The target is aspartyl-tRNA(Asn) amidotransferase from Bacillota, possibly a single domain of it: MIGLIDKGTISNKIAKTVFKEMLESGKLPQQIVEEKGLVQISDEGAIKSIVEQVVAANPQSVEDFKAGKQKAIGFLVGQVMKESKGKANPALVNQLLAEVLSR

The starting binder is an 87-residue minibinder: SISAAEAILILMRKAENSNDEDLRVSFVNFVQSVRLVLKSPDPSMLLGVPRGIFGYMLKEFLGFSPDEIERISDDLIEMVKEMKANQ

Folding the sequences together gives this model.
């Protein structure tokens, strides 16, 4: 029991360390960042259309957000990512969601 | 039960070993979203962005249930808040 707990604890600590160094250095594994193969959606009009569609389709999540349920933003972002197959630029998603939800 | 950090490593290795463009782009976008939080002086709404991207990846590429996603995503948010507080 103790050996398994220690190994699991060490594995989690290693995982946190790897992630922290990735964030601090900005370096991702070469296979992930091969630029010629990556397609990101950065067209503000295209992302805004998806955001408006997601907000309109999820009135309960919008109501939850306005009632102070902060996790509702995560759900709405998840739906935007589903509609964009993970390709929507995160900074634009944040900006456009904030604009639409403030209305 | 798996931690957010362990899930991130699994997703990273899947992205390295796969020609799945959706996974690779999603992981890049996730890392970028966490970096945006760490650089922001007011991350209140911004925390929802890495949470949402992570939840999408947990469901789409690892097949976790909604309850598992909630727990692992809560762990992510605590880890990111700790990282930000230690800057």
């Amino acid at each position: 029991m103790i050996g398994l707990i220690d190994k699991g604890t060490i594995s989690n600590k290693i995982a946190k360390t790897v992630f922290k160094e990735m964030l601090e250095s900005g370096k991702l594994p070469q296979q992930i960042v091969e630029e010629k193969g990556l397609v990101q959606i950065s067209d503000e009009g295209a992302i805004k259309s998806i955001v408006e569609q997601v907000v309109a389709a999820n009135p309960q999540s919008v109501e939850d957000f306005k009632a102070g349920k902060q996790k509702a933003i995560g759900f709405l972002v998840g739906q935007v990512m589903k509609e964009s197959k993970g390709k929507a630029n995160p900074a634009l998603v944040n900006q456009l969601l904030a604009e639409v939800l403030s209305r | 039960s798996i931690s957010a950090a362990e899930a991130i490593l699994i997703l990273m290795r899947k992205a390295e070993n796969s020609n799945d463009e959706d996974l690779r782009v999603s992981f890049v976008n996730f890392v970028q979203s966490v970096r945006l939080v760490l650089k922001s002086p007011d991350p209140s709404m911004l925390l929802g962005v890495p949470r949402g991207i992570f939840g999408y990846m947990l469901k789409e590429f690892l097949g976790f249930s909604p309850d598992e996603i909630e727990r692992i995503s809560d762990d992510l948010i605590e880890m990111v808040k700790e990282m930000k507080a230690n800057q």

The site is mostly helical. The binder's helix 1 lies along the target's N12, A15 and F19. Helix 2 runs past the target's L23, L28 and I32 and meets its loops around Q40 and K87. Helix 3 covers the target's I73, M81 and N94, while helix 4 reaches its K71 and F19.

Every structure here is computed, and every binding outcome is inferred from those structures with nothing measured. Each mutant is built on the running best and replaces it only if it is predicted to do better. Mutations are always in the binder, and residues written like F19 are the target's unless marked as the binder's.

A quick check on M to K at position 12 with V to T at position 25: gain, loss or wash? The methionine, in helix 1, rests against M22 and P29, and the valine, in helix 2, against L38, V39 and K87.

Result: A predicted gain, and both mutations go into the running best. The lysine lies along V18 and M22, the threonine keeps K87, and the binder's V31 picks up M22. Threonine has valine's shape plus a hydroxyl, which may suit these loops, though either mutation could be responsible.

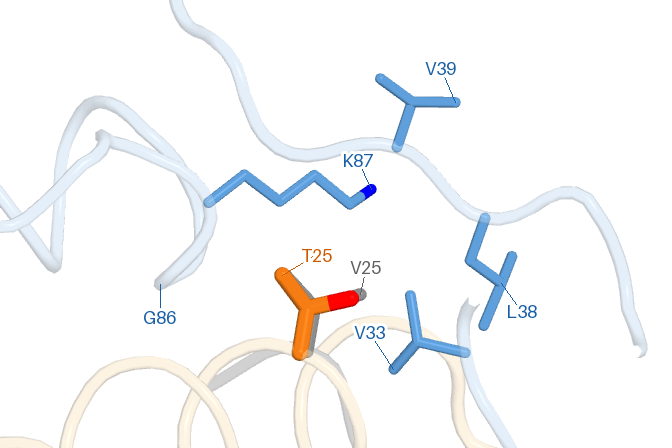
V to T at position 25 near L38, V39 and K87, with the old side chain gray, the new one orange and target residues blue. Only one of the repeated predictions is pictured each time, with dashes for its possible hydrogen bonds; the text goes by what most predictions agree on, which may be fewer bonds.

What happens when the binder carries E to N at position 6 and I to V at position 8? In helix 1, the glutamate touches N12 and the isoleucine F19.

Result: Predicted binding deteriorates sharply. The asparagine shifts to T9 and the backbone of I10, while the valine still reaches F19. The binder's K12, R24 and Q32 all lose contacts, so the disturbance may spread beyond the mutated sites.

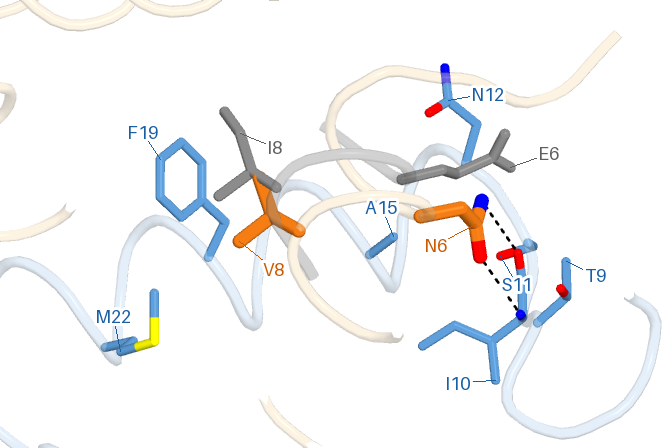
E to N at position 6 and I to V at position 8, with T9, I10, N12 and F19.

Does S to H at position 26 with G to V at position 52 sacrifice binding strength? The serine, in helix 2, only grazes K85 and G86, as the glycine, in helix 3, does G74, V77 and G78.

Result: Yes, a great deal of predicted strength is lost. Histidine meets G86, valine meets G78, and the binder's R51 leaves K71. Both larger side chains face target glycines, where backbones can approach closely, so they may act as wedges.

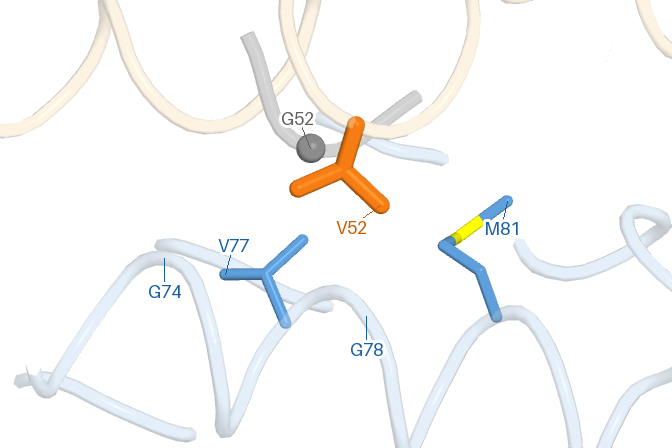
G to V at position 52, with G74, V77 and G78.

Does K to F at position 12 with M to Y at position 45 improve binding? The lysine contacts V18 and M22, and the methionine, in helix 3, contacts F65 and I73.

Result: No, it makes predicted binding much worse. Phenylalanine touches M22 and I32, tyrosine keeps the methionine's partners, and the binder's V31 loses M22. Rigid rings may fit less well than flexible chains here, but the contacts do not explain so large a drop.

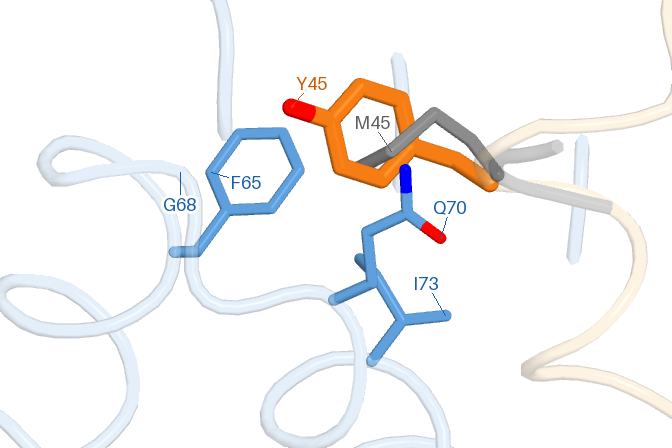
M to Y at position 45, with F65 and I73.

Suppose we introduce D to E at position 22 and L to P at position 46: what happens to binding? The aspartate, in helix 2, touches K85 and forms a salt bridge with K87. The leucine, in helix 3, leans on N94.

Result: Predicted binding increases, and both mutations are carried forward. Glutamate keeps K85 but loses the salt bridge, and proline only brushes N94. The contacts offer no explanation, though proline near the start of a helix can help set its shape.

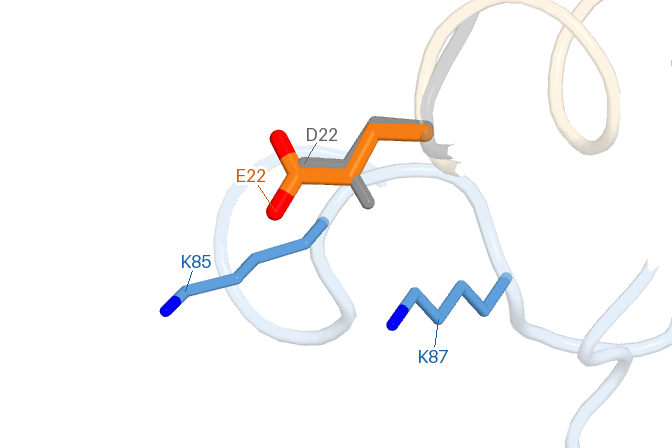
D to E at position 22, with K85 and K87.

Gain, loss or wash for E to I at position 16 with S to K at position 44? Neither the glutamate in helix 1 nor the serine in a loop has a lasting hold on the target.

Result: A predicted loss. Isoleucine reaches L28 and its backbone hydrogen-bonds to K36, while the lysine finds no partner. New contacts alone evidently do not ensure a better design, and these leave the loss unexplained.

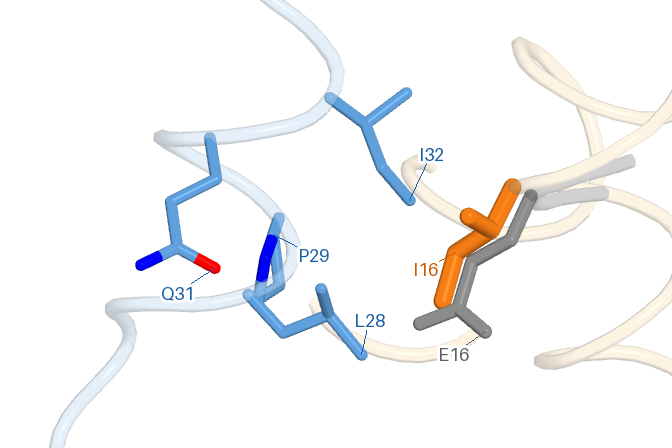
E to I at position 16, with L28, P29 and I32.

How does binding respond to V to A at position 28 and N to D at position 29? In mid-helix 2, the valine sits against I32 and L38. The asparagine touches P90 and hydrogen-bonds to Q40 and the backbones of G86 and A88.

Result: Binding probably deteriorates badly, and the model cannot place the binder with confidence. Aspartate lacks the amide that donates hydrogen bonds to backbone carbonyls, and alanine covers less nonpolar surface. Either could undermine the centre of the interface.

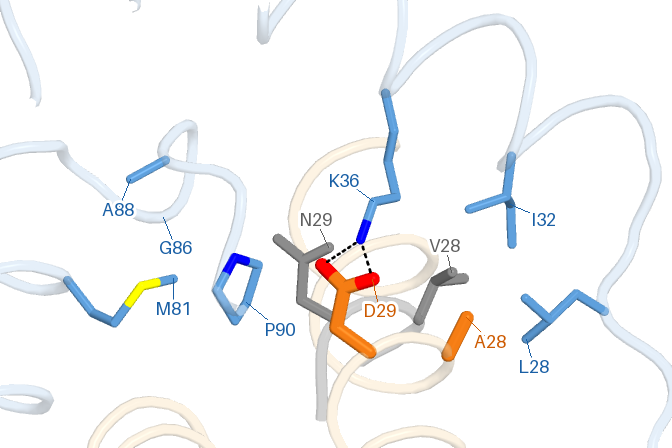
V to A at position 28 and N to D at position 29, with I32, G86, A88 and P90.

Does E to D at position 6 with I to V at position 53 cost binding strength? The glutamate touches N12 and hydrogen-bonds to its backbone, and the isoleucine, in helix 3, meets M81.

Result: No, predicted strength is about preserved, and the running best stands. Aspartate only skims S11, N12 and A15, while valine keeps M81. Each retains its predecessor's chemistry, which may be why shortening is tolerated.

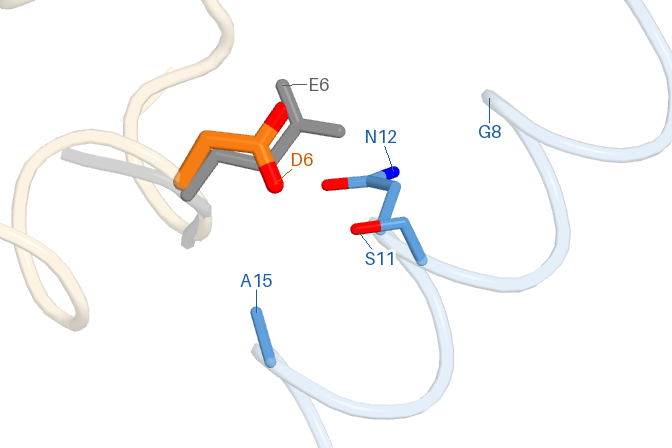
E to D at position 6, with S11, N12 and A15.

Is binding improved by A to K at position 5 with F to M at position 27? The alanine, in helix 1, faces A15 and K16, and the phenylalanine, in helix 2, faces M22.

Result: No, the prediction is roughly neutral. Lysine keeps the alanine's partners, and methionine moves to L28. Contacts elsewhere come and go, perhaps cancelling out.

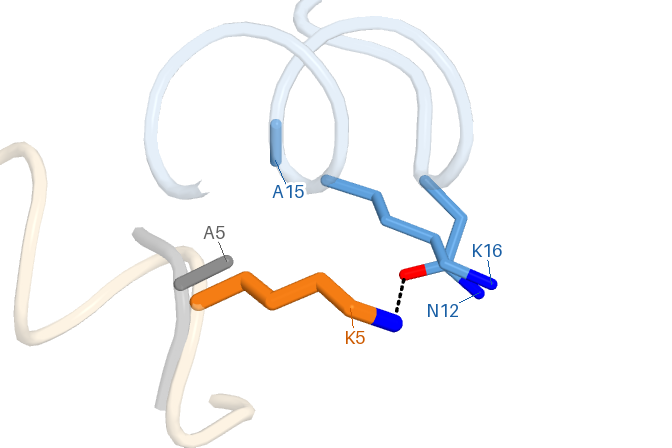
A to K at position 5, with A15 and K16.

Say we introduce E to K at position 6 and G to V at position 52: where does binding go? The glutamate holds N12, and the glycine lies just off G74, V77 and G78.

Result: Predicted binding falls steeply, with no reliable placement of the binder. Valine at 52 again accompanies a large loss, suggesting crowding, though the charge reversal at 6 may contribute.

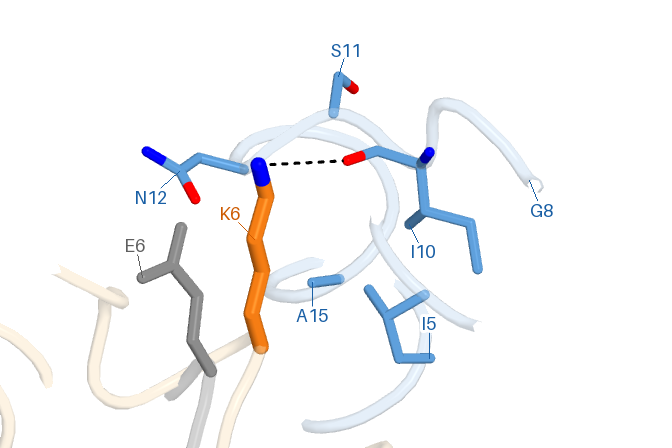
E to K at position 6, with S11, N12 and A15.

Is L to E at position 9 with E to K at position 16 a gain, a loss or a wash? The leucine, in helix 1, touches A15, and the glutamate has no regular partner.

Result: A predicted wash. The new glutamate just brushes A15 and V18, and the lysine just brushes K36. These positions may be exposed enough to accept a charge.

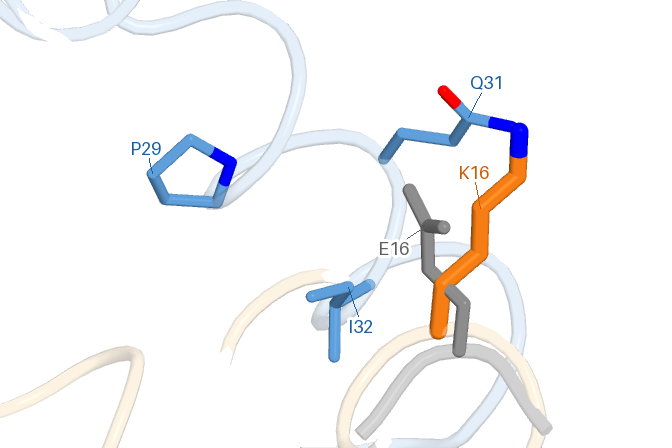
E to K at position 16, with P29, Q31 and I32.

What becomes of binding with E to N at position 16 and G to K at position 48? The glutamate is largely free of the target, and the glycine, in helix 3, grazes I73, G74 and V77.

Result: Binding probably deteriorates severely, and the modelled complex becomes uncertain. Position 16 has just accepted lysine, so suspicion falls on 48, where a long charged chain may find no room between helices.

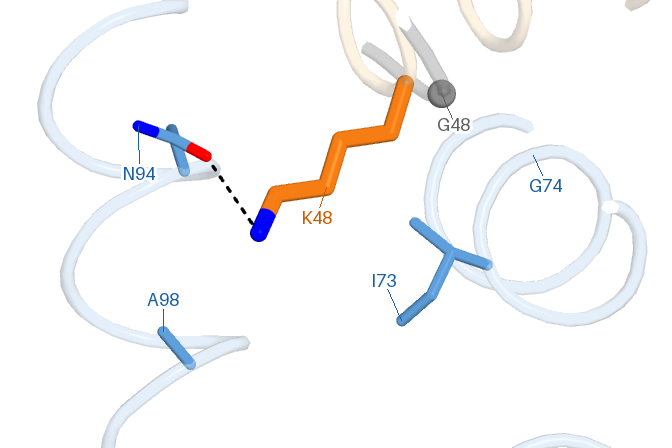
G to K at position 48, with I73, G74 and N94.

Do E to K at position 21 and V to H at position 49 give up binding strength? The glutamate, in helix 2, touches V39 and forms a salt bridge with K87. The valine, in helix 3, meets N94.

Result: Yes, predicted strength drops heavily. Lysine contacts G37, V39 and the backbone of K36, but the salt bridge is gone. Histidine touches V77 and V93 and hydrogen-bonds to N94. The lost charge pair, or a bulky ring in a snug spot, may outweigh these additions.

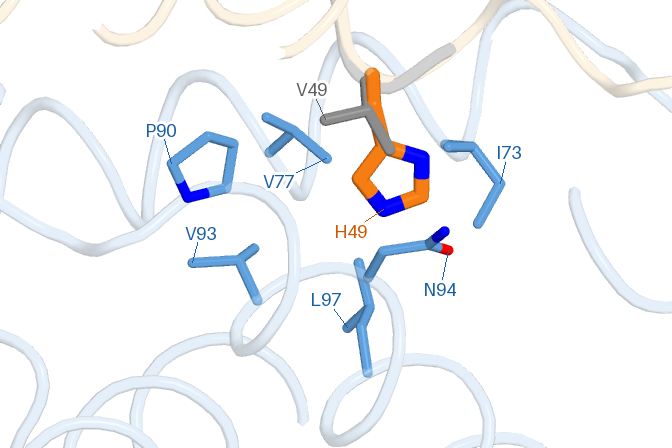
V to H at position 49, with V77, V93 and N94.

Does E to Y at position 22 with P to Q at position 46 help binding? The glutamate lies against K85, and the proline lightly touches N94.

Result: No, predicted binding is far worse. Tyrosine lies along K85 and K87, glutamine hardly engages N94, and the binder's S26 loses its hydrogen bond to the backbone of G86. Removing an acid beside these lysines may hurt, as may losing the proline.

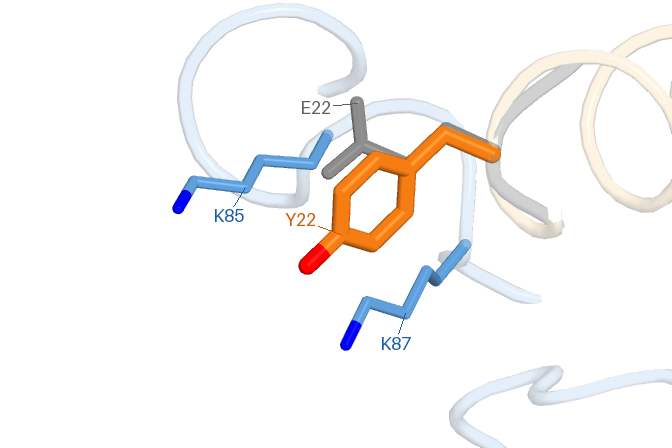
E to Y at position 22, with K85 and K87.

If we introduce S to V at position 33 and I to F at position 53, what happens? The serine, in helix 2, is beside P90, and the isoleucine is against M81.

Result: Predicted binding decreases. Valine stays with P90, while phenylalanine spreads across V77, M81 and P90. Since position 53 tolerates valine, the ring may be too large, although the mutation at 33 could also be the cause.

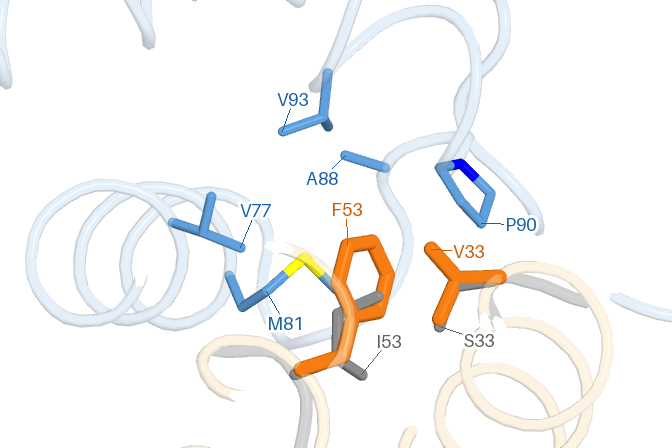
S to V at position 33 and I to F at position 53, with V77, M81 and P90.

Gain, loss or wash for E to F at position 16 with E to Y at position 70? The first glutamate has no settled contact, and the second, in helix 4, forms a salt bridge with K71.

Result: A predicted loss. Phenylalanine reaches L28 and I32, and tyrosine touches and hydrogen-bonds to K71. Trading a charge pair for a neutral hydrogen bond is a plausible cost, though several contacts elsewhere also disappear.

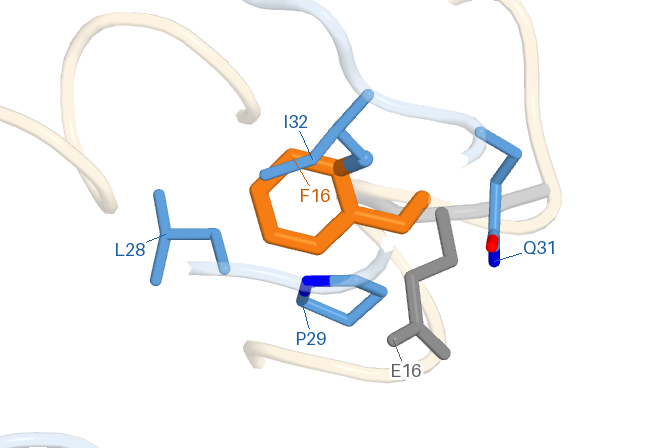
E to F at position 16, with L28 and I32.

What happens to binding with E to I at position 16 and L to K at position 38? The glutamate still lacks a consistent partner, and the leucine, in helix 2, only skims L23.

Result: Binding probably improves, and both mutations join the running best. Isoleucine meets L28, the lysine stays clear of the target, and the binder's L36, M45 and V49 pick up N94, L97 and P90 respectively. The same isoleucine accompanies a loss when paired with lysine at 44, so the partner mutation matters. Lysine may suit an exposed position 38 better than leucine does.

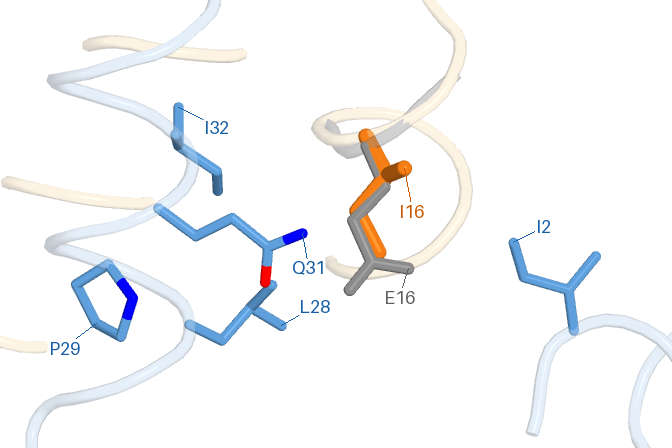
E to I at position 16, with L28, P29 and I32.

Does V to Y at position 49 with G to L at position 52 sacrifice strength? The valine now nestles among V77, P90 and N94, and the glycine grazes G74, V77 and G78.

Result: Yes, the predicted loss is large, and no trustworthy arrangement emerges. Both mutations add bulk to the same face of helix 3, probably holding it off the target.

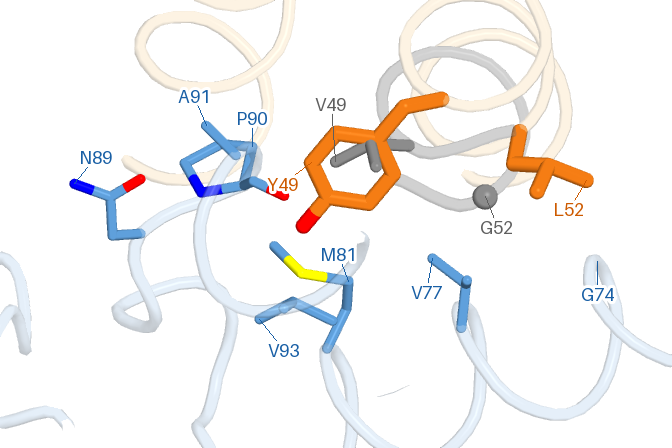
V to Y at position 49 and G to L at position 52, with G74, V77 and P90.

Does R to K at position 24 with G to A at position 52 improve binding? The arginine, in helix 2, lies along I32 and K36, and the glycine remains close to G74, V77 and G78.

Result: No, predicted binding is much worse, and the binder's position is uncertain. Every replacement at 52 accompanies a large loss, suggesting that even a methyl group is too much, although none is tested alone and the arginine may matter too.

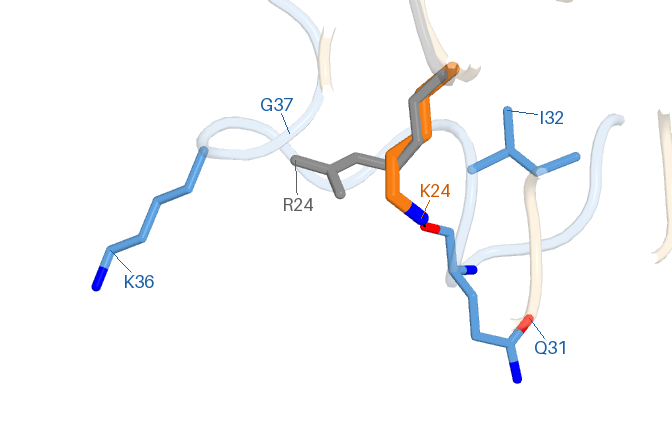
R to K at position 24, with I32 and K36.

The best design overall carries the binder's K12, I16, E22, T25, K38 and P46. It is predicted to bind far better than the start, with a confidently modelled interface: SISAAEAILILKRKAINSNDEELRTSFVNFVQSVRLVKKSPDPSMPLGVPRGIFGYMLKEFLGFSPDEIERISDDLIEMVKEMKANQ

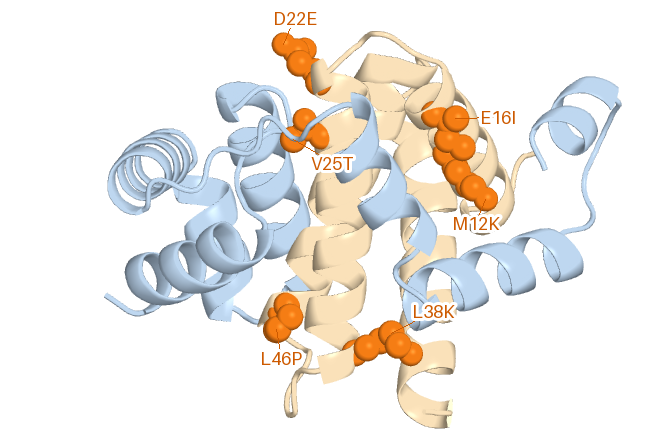
The whole final complex, with the target pale blue, the binder pale orange and side chains that differ from the start as orange spheres.

So what does this target want? At the centre of the binder's helix 2, the predictions favor asparagine at 29, hydrogen-bonding to Q40 and the backbone from G86 to A88, with valine at 28 and threonine at 25 against the region around L38. Nonpolar side chains at 8, 30, 34, 79 and 83 surround F19 in the model, and tyrosine at 56 covers M81 through G86, though of these only position 8 is varied.

Along helix 3, the predictions favor a low profile: glycine at 48 and 52, modest branched side chains at 49 and 53, and methionine at 45. They also favor acids facing the target's lysines, at 21 and 22 near K87 and K85, and at 70 and 74 near K71. Positions 5, 9 and 38 appear to accept charged residues.

The predictions argue against filling the glycine positions, removing those acids, or adding rings simply to touch more of the target. Because the mutations come in pairs, each single-position preference remains an inference.